# Binder Variants Against Bis(5'-nucleosyl)-tetraphosphatase (symmetrical)

The target is bis(5'-nucleosyl)-tetraphosphatase (symmetrical) from Clostridiaceae, and the binder is a small designed protein of 63 residues.

Target sequence: MWSNEEILEYLKENLKESRYEHTLGVVKTAKALAKINGVDEEKAELAALIHDSAKNMHINSMKKMLEENFEQIDDIEEKTPQLLHGKVAAIIGKNIMGIEDEEILSAAAYHTTGKRNMTLLEKIIYIADYIEPNRVYPGVEELRKLTFEDLDKGVIVGIDNTIKYILKQGGLIHPNTIEARNYLIINGKGGLE

Starting binder sequence: MTKLEEKKAAFEKKYGPEILAYVEKYLEEAKKSGRISPNADLDDLDDPPFAIAIFSFIDELQQ

Predicted starting complex, target first:
Amino acid sequence: MWSNEEILEYLKENLKESRYEHTLGVVKTAKALAKINGVDEEKAELAALIHDSAKNMHINSMKKMLEENFEQIDDIEEKTPQLLHGKVAAIIGKNIMGIEDEEILSAAAYHTTGKRNMTLLEKIIYIADYIEPNRVYPGVEELRKLTFEDLDKGVIVGIDNTIKYILKQGGLIHPNTIEARNYLIINGKGGLE
Amino acid sequence: MTKLEEKKAAFEKKYGPEILAYVEKYLEEAKKSGRISPNADLDDLDDPPFAIAIFSFIDELQQ
């Protein structure tokens, strides 16, 4: 398996500088969230490092890599191909970087859409992408505070913000995003009864 | 045309030249303040949190 230093060199060669800096911000945030939620900080660091590794890859290269690794491209992903980079990052992490931890690979794969029944690590990577220190948008400071107080509530708000944006633009909502939200509403710890 | 020029042309076609100019000014101000990478550009619009920030600002402009 590659060292973190080897992964960082790969990222410098394959990401534009803004994405590289975003990745470092996600690492910082994911480790902080992992610490307070009882998740292994080194697992959070590795998942954060790889999550965007395919972000600047050409769409046709992403599709080819998915097909060669027997990964399906659904109808939503065909029309919204920017969603593919998470799954491609998992392939890169496994096949090139030698990462065998399926939870780390899954956190990268589904950081774009979420999924039903996310683990703590998967939730951490999903929301760290939205609140890392370089993010600037209305309400981000409130979302940071909420997320550190209650991870599940933070993730729900992050999903809501994405859905609201998609609806405003008239775009497609991936079913995984709906399933992630519904699962958290029904089963999330933030809704203590 | 470069990748950036193609992206700017597509953005301008969708939103108009005034919104493009305003988004570019916002990006430059955010870079100067250290809030975003000095290498950020319109290419980052396929990233939902970045797009949310820009389009929230565009909505305020159009009011």

Every structure and every outcome described here was computed; none was measured in an assay.

1. The first variant carried P48I, in helix 4 of the binder. In the starting design, which was the first incumbent, P48 only came near the target's Y130 and T162 without settling against either. What P48I produced, where the target was concerned, was predicted to be tighter binding, so the variant became the incumbent. The new I48 rested against the target's T162 and Y165, while the neighboring P49 gave up its contact with the target's Y137. Isoleucine's larger nonpolar side chain probably covered this patch better than proline's, and that seems to have outweighed the small loss next door.

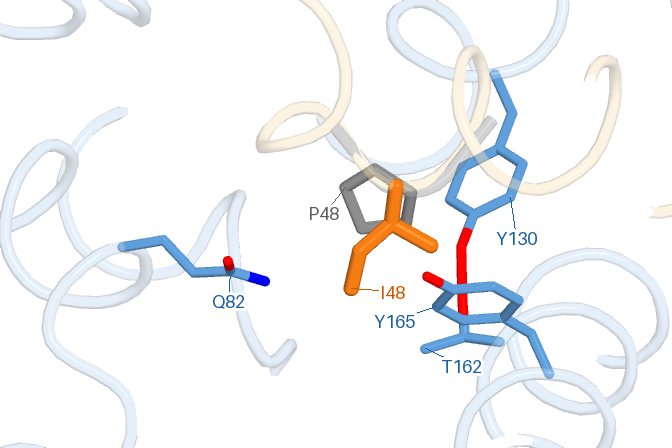
P48I in the binder, with the old side chain in gray, the new one in orange and the target's Q82, Y130, T162 and Y165 in blue. Dashes in these pictures mark polar contacts in a single prediction; the text follows the consensus of the predictions, so the two can differ.

2. The next variant tested D41E, in the loop that precedes helix 3. D41 formed a salt bridge with the target's K16. Affinity of the binder for the target following D41E, with the incumbent as reference, was predicted to decrease, and the incumbent stayed in place. E41 kept the salt bridge and also lay against K16, and the binder's I48 picked up a contact with the target's I166. However, the binder's N39 lost its hydrogen bond to the target's E17. Keeping the charge was evidently not sufficient here; the longer side chain may have disturbed the loop around it, although the contacts do not settle the matter.

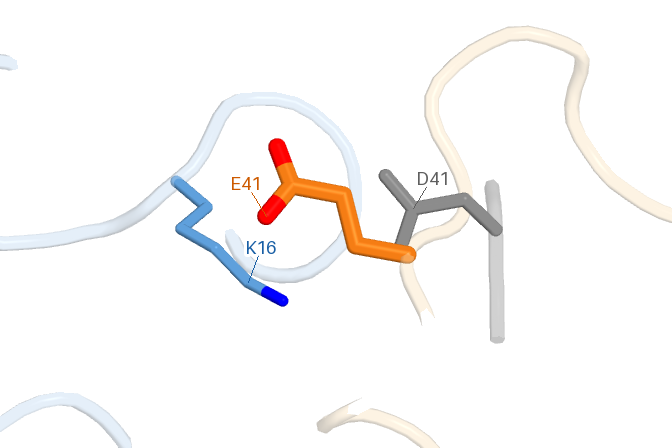
D41E in the binder, shown with the target's K16.

3. This variant carried I52Y, in helix 4. In the incumbent, I52 nestled against the target's Y137, N161 and Y165. I52Y was predicted to leave the binder a weaker binder, and the incumbent was retained. The new tyrosine could not be placed with any confidence, so its contacts cannot be described. A likely reason is size: the aromatic ring is bulkier than isoleucine's side chain, and it also brings a polar hydroxyl into a spot that a purely nonpolar group had filled.

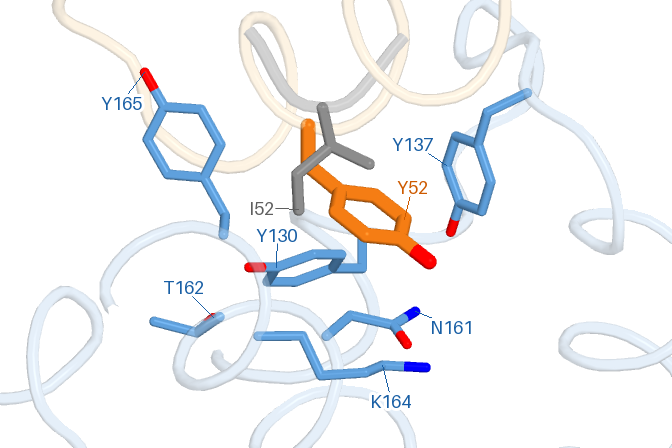
I52Y in the binder, shown with the target's Y130, Y137, N161, T162, K164 and Y165.

4. Here the mutation was I48F, returning to the helix 4 position altered in the first variant. I48 sat against the target's T162 and Y165. The I48F change was predicted to hurt binding, and the incumbent did not change. The position of F48 was too uncertain to assign it contacts. Since phenylalanine is nonpolar too, greasiness alone does not appear to be what this position needs; the larger, flat ring may simply fit less well than isoleucine.

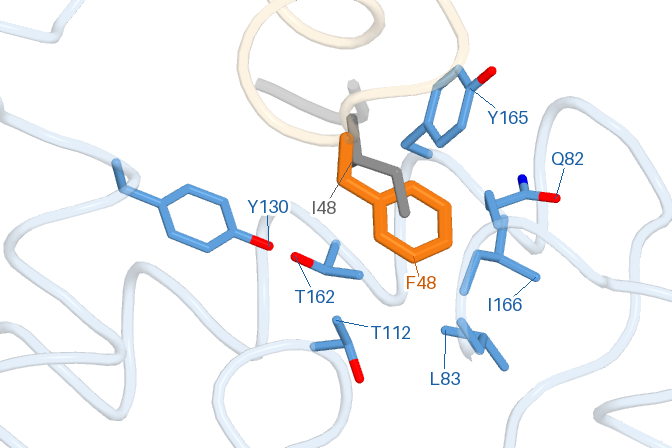
I48F in the binder, shown with the target's Q82, L83, T112, Y130, T162, Y165 and I166.

5. The mutation in this variant was R35W, in the loop between helices 2 and 3. R35 lay against the target's V136. Taken alone, the R35W variant may well bind the target less tightly than the incumbent, according to the prediction, and the incumbent was kept. W35 still lay against V136, so the modelled contacts offer no explanation for the decline. It is a useful reminder that touching the same target residue does not guarantee an equal result.

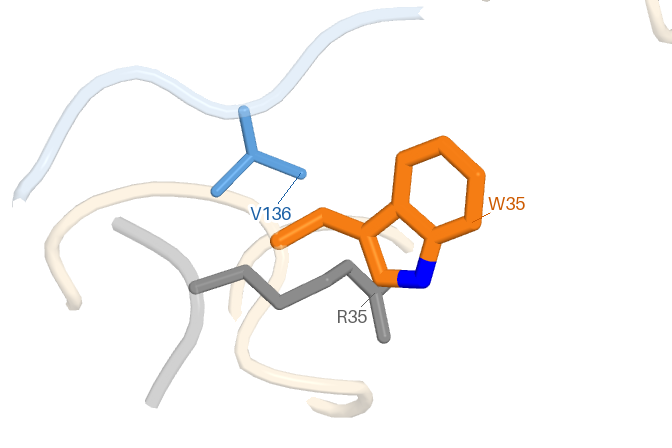
R35W in the binder, shown with the target's V136.

6. Two mutations came together in this variant: A40S, in the loop, and A53W, in helix 4. A40 merely came close to the target's S18, while A53 rested on the target's Y137. The variant's affinity for the target was estimated to be far higher than that of the incumbent, which it replaced. S40 remained only loosely near S18. W53 covered both V136 and Y137 of the target, and the binder's P49 regained its contact with Y137, though R35 no longer touched V136. The broad nonpolar surface of tryptophan is a plausible source of the gain, but the two mutations were not tested apart, so the credit cannot be assigned.

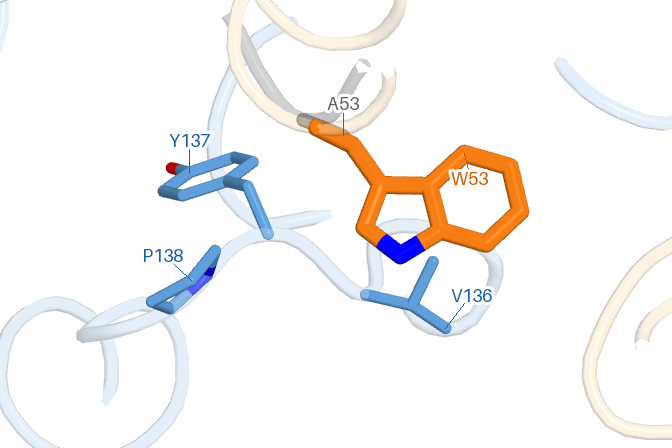
A53W in the binder, shown with the target's V136, Y137 and P138.

7. Position 52 in helix 4 came up again, this time as I52W. I52 was packed against the target's Y137, N161 and Y165. What I52W produced, where the target was concerned, was predicted to be much weaker binding, so the incumbent stood. W52 touched the same target residues as I52 had, and the contacts therefore do not explain the size of the drop. Together with the result for I52Y, it suggests that a large aromatic side chain is too bulky for this position.

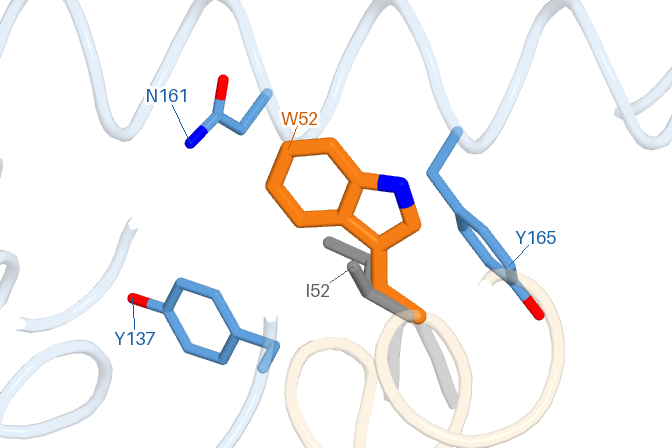
I52W in the binder, shown with the target's Y137, N161 and Y165.

8. This variant combined N39D, in the loop, with P49I, at the start of helix 4. N39 hydrogen-bonded to the target's E17 and E21 and lay against E17 and S18. P49 sat on the target's Y130, R135 and Y137. Affinity of the binder for the target following the two changes, with the incumbent as reference, was predicted to decrease sharply, and the incumbent was unchanged. Neither new side chain had a reliable position. At 39, an acid facing the target's two glutamates would be expected to meet repulsion, but the share of P49I in the loss remains unknown.

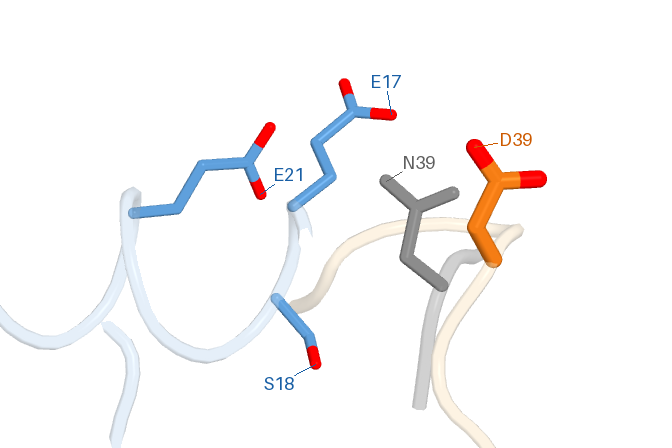
N39D in the binder, shown with the target's E17, S18 and E21.

9. The mutation was D59R, near the end of helix 4. D59 formed a salt bridge with the target's K168. D59R was predicted to leave the binder a weaker binder, and the incumbent held its place. R59 put a positive charge close to the positively charged K168. An attraction had been exchanged for a repulsion, which is the likely reason for the decline.

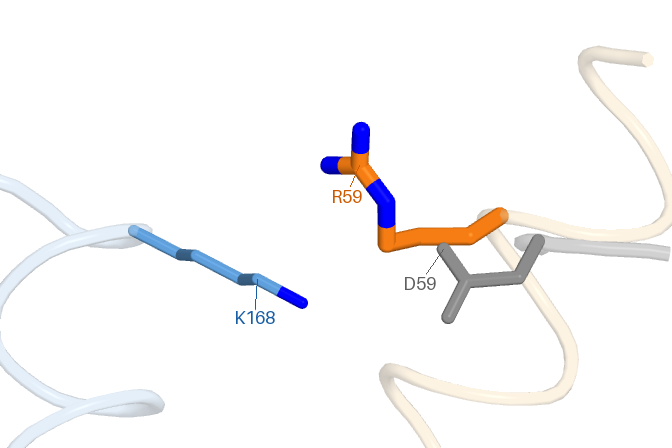
D59R in the binder, shown with the target's K168.

10. This variant paired K3V, in helix 1, with D44W, in helix 3. K3 did no more than approach the target's N56 and M57. D44 made salt bridges with the target's K16 and R19 and a hydrogen bond to S18. The paired change was predicted to hurt binding, so the incumbent was retained. V3 had no lasting contact with the target. W44 kept a hydrogen bond to S18 and covered S18, R19 and H22, but its salt bridges were gone. Elsewhere in the binder, D41 lost its salt bridge with K16, and D47 no longer lay against R19. Losing a negative charge beside basic target residues probably cost more than the added aromatic surface returned, though K3V was not tested separately.

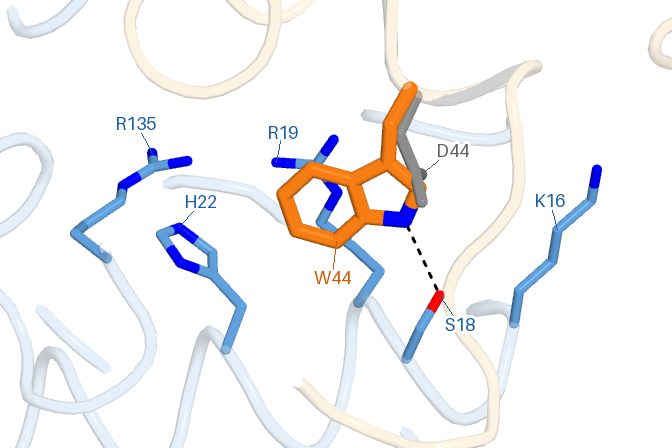
D44W in the binder, shown with the target's K16, S18, R19, H22 and R135.

11. K14N, in helix 1, was tried together with D46M, in helix 3. The side chain of K14 hydrogen-bonded to the target's Q169, including its backbone, and D46 lay against the target's Q82. This variant may well bind the target far less tightly than the incumbent, according to the prediction, and the incumbent remained. Neither N14 nor M46 could be positioned reliably. The pair removed a positive charge at one site and a negative charge at the other, but nothing here shows which change did the damage.

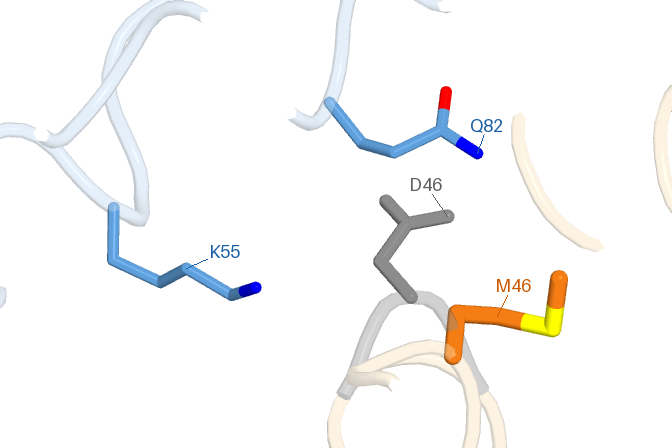
D46M in the binder, shown with the target's K55 and Q82.

12. The mutations were K3L, in helix 1, and W53S, in helix 4. K3 hovered near the target's N56 and M57, whereas W53 covered V136 and Y137. The variant's affinity for the target was estimated to be lower than that of the incumbent, which therefore stayed. L3 found no stable partner on the target. S53 still touched Y137 but no longer V136, and the binder's D41 lost its salt bridge with the target's K16. Serine is small and polar, so less nonpolar contact at 53 is a reasonable explanation, with the caveat that K3L was present too.

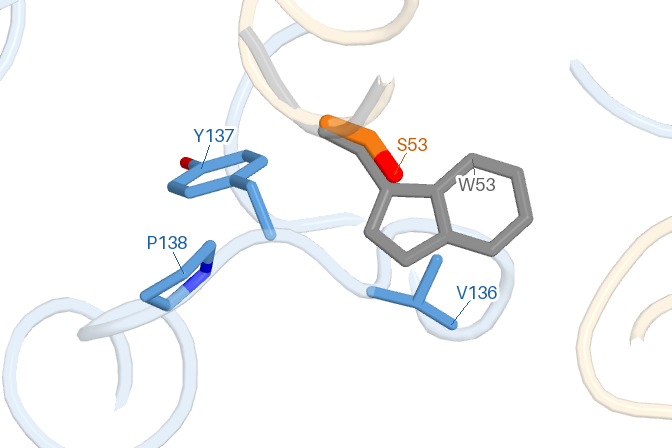
W53S in the binder, shown with the target's V136, Y137 and P138.

13. Two loop positions changed in this variant, through S37T and D41L. S37 hydrogen-bonded to the target's E21, and D41 formed a salt bridge with the target's K16. What the pair produced, where the target was concerned, was predicted to be much weaker binding, and the incumbent was not replaced. Neither T37 nor L41 had a dependable position. Leucine cannot form a salt bridge, so the lost charge at 41 may have contributed, but the variant does not separate it from S37T.

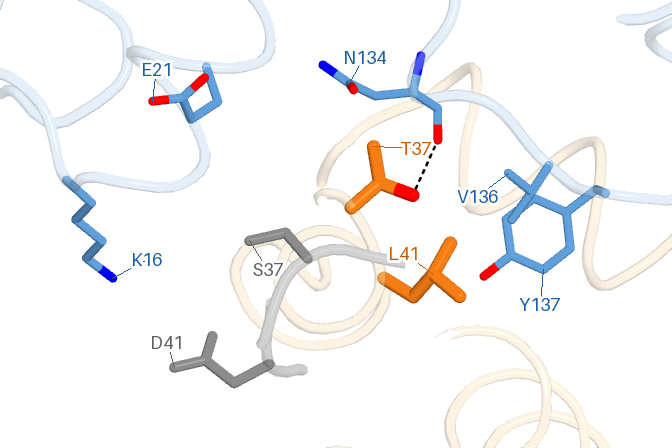
S37T and D41L in the binder, shown with the target's K16, E21, N134, V136 and Y137.

14. This variant joined I52W to W53A, on adjacent residues of helix 4. I52 was packed against the target's Y137, N161 and Y165, and W53 against V136 and Y137. Affinity of the binder for the target following this pair, with the incumbent as reference, was predicted to decrease greatly, so the incumbent carried on. W52 held the old contacts and added Y130, while A53 was left only grazing V136 and Y137. The binder's R35 returned to V136. Since I52W alone had already been predicted to be very harmful, the bulk at 52 may account for much of this result; what W53A added is unclear.

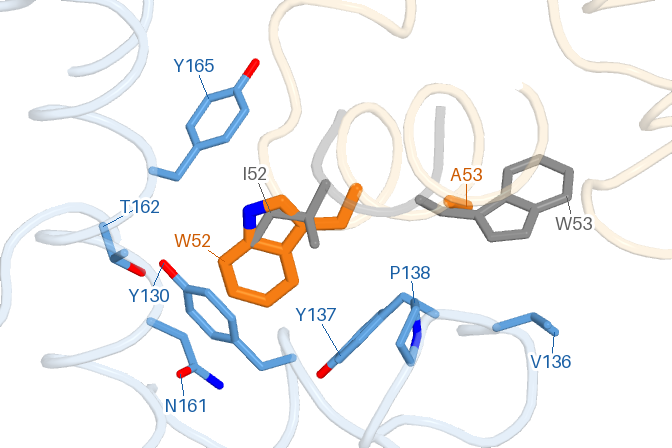
I52W and W53A in the binder, shown with the target's Y130, V136, Y137, P138, N161, T162 and Y165.

15. The single mutation here was S37V, in the loop. S37 hydrogen-bonded to the target's E21. S37V was predicted to leave the binder a much weaker binder, and the incumbent was kept. V37 lay against the target's S18 and E21, but the hydrogen bond was lost. The binder's N39 also lost its hydrogen bond to E21, and I52 its contact with Y137. Valine's nonpolar side chain cannot hydrogen-bond, which makes it a poor partner for a charged glutamate and probably explains at least part of the fall.

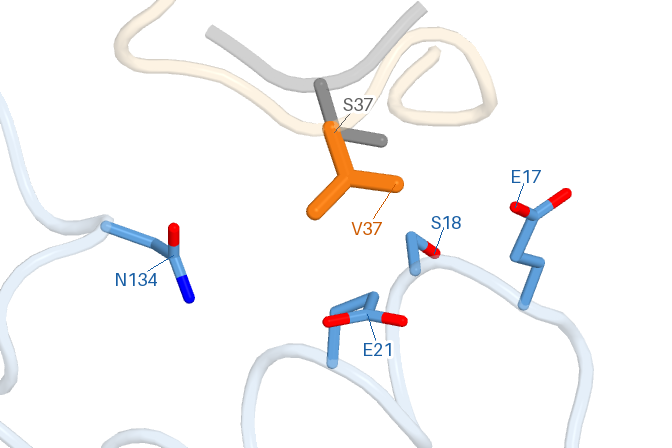
S37V in the binder, shown with the target's E17, S18, E21 and N134.

16. F55L and D59E, both in helix 4, were made together. F55 rested on the target's Y165 and Q169, and D59 formed a salt bridge with K168. The combined change was predicted to help binding, and this variant became the incumbent. L55 lay against Y165 and K168, and E59 preserved the salt bridge with K168. The pair kept a nonpolar group at 55 and a negative charge at 59, which suits these neighbors. Which of the two brought the improvement cannot be told.

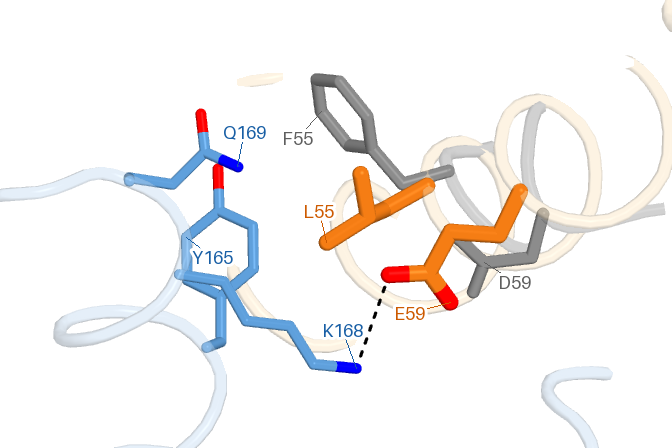
F55L and D59E in the binder, shown with the target's Y165, K168 and Q169.

17. The same two positions changed again, now through L55K and E59I. L55 sat against the target's Y165 and K168, and E59 was in its salt bridge with K168. This variant may well bind the target less tightly than the incumbent, according to the prediction, and the incumbent was left as it was. K55 only skirted Y165 and Q169, and I59 had no lasting contact. The loss of the negative charge opposite K168 is a likely contributor, as is the loss of nonpolar contact at 55, but the two were not separated.

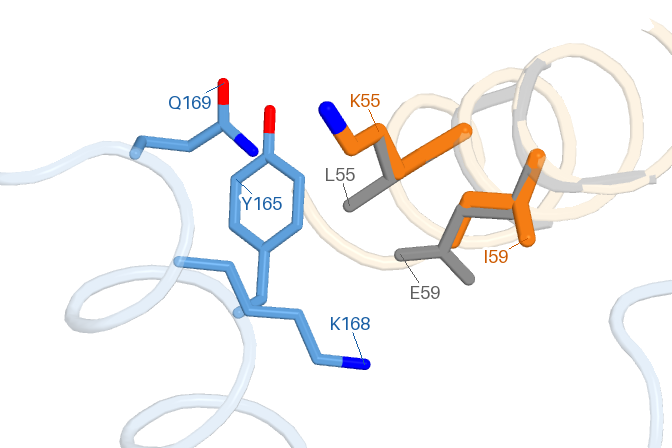
L55K and E59I in the binder, shown with the target's Y165, K168 and Q169.

18. The mutation was K14T, in helix 1. K14 hydrogen-bonded to the target's Q169. The K14T variant's affinity for the target was estimated to be close to that of the incumbent, which was kept. T14 made no stable contact with the target. The hydrogen bond from K14 therefore seems to contribute little to the predicted affinity.

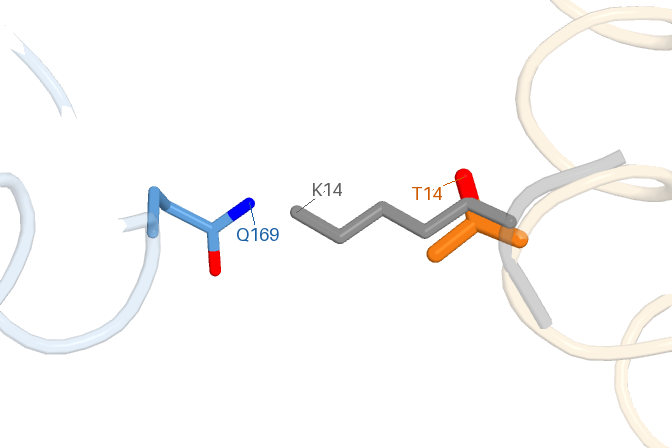
K14T in the binder, shown with the target's Q169.

The overall best was the variant that introduced F55L and D59E. It carries P48I, A40S, A53W, F55L and D59E, and it is predicted to bind far more tightly than the starting design.

Final binder sequence: MTKLEEKKAAFEKKYGPEILAYVEKYLEEAKKSGRISPNSDLDDLDDIPFAIWILSFIEELQQ

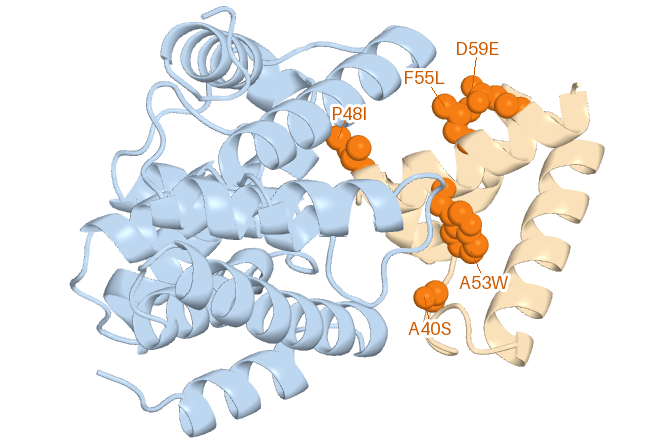
The whole final complex, with the target in pale blue, the binder in pale orange and the side chains that differ from the start as orange spheres.

What does this target want from a binder? The predictions favor a helix 4 with a fitted nonpolar face. Isoleucine is preferred at 48, over both proline and phenylalanine, and at 52, where tyrosine and tryptophan each did worse. Large aromatic rings are best avoided at both positions. Position 53 is different: tryptophan there, against the target's V136 and Y137, accompanied the largest gain, and variants that replaced it with serine or alanine did worse. Each of those variants carried a second mutation, so the case is strong but not closed. Leucine at 55 looks suitable beside Y165, though it was only ever changed along with 59.

Charge matters around the edges. Position 59 favors an acid facing the target's K168, and a positive charge there should be avoided. Acids also suit the stretch from 41 to 47, close to the target's K16, R19 and R135. Aspartate at 41 was preferred even to glutamate, and replacing D44 or D46 went badly in combination with other changes. D43 and D47 make salt bridges as well but were never varied.

The loop calls for small polar side chains near the target's E17 and E21. Serine at 37 is favored over valine, and asparagine at 39 looks preferable to an acid, although N39D was tested only alongside P49I. That pairing also leaves P49, which lies against Y130, R135 and Y137, best kept as it is until it is tested alone. Arginine at 35 was favored over tryptophan for reasons the contacts do not reveal. Position 14 tolerated threonine, which makes it one of the freer choices at this interface.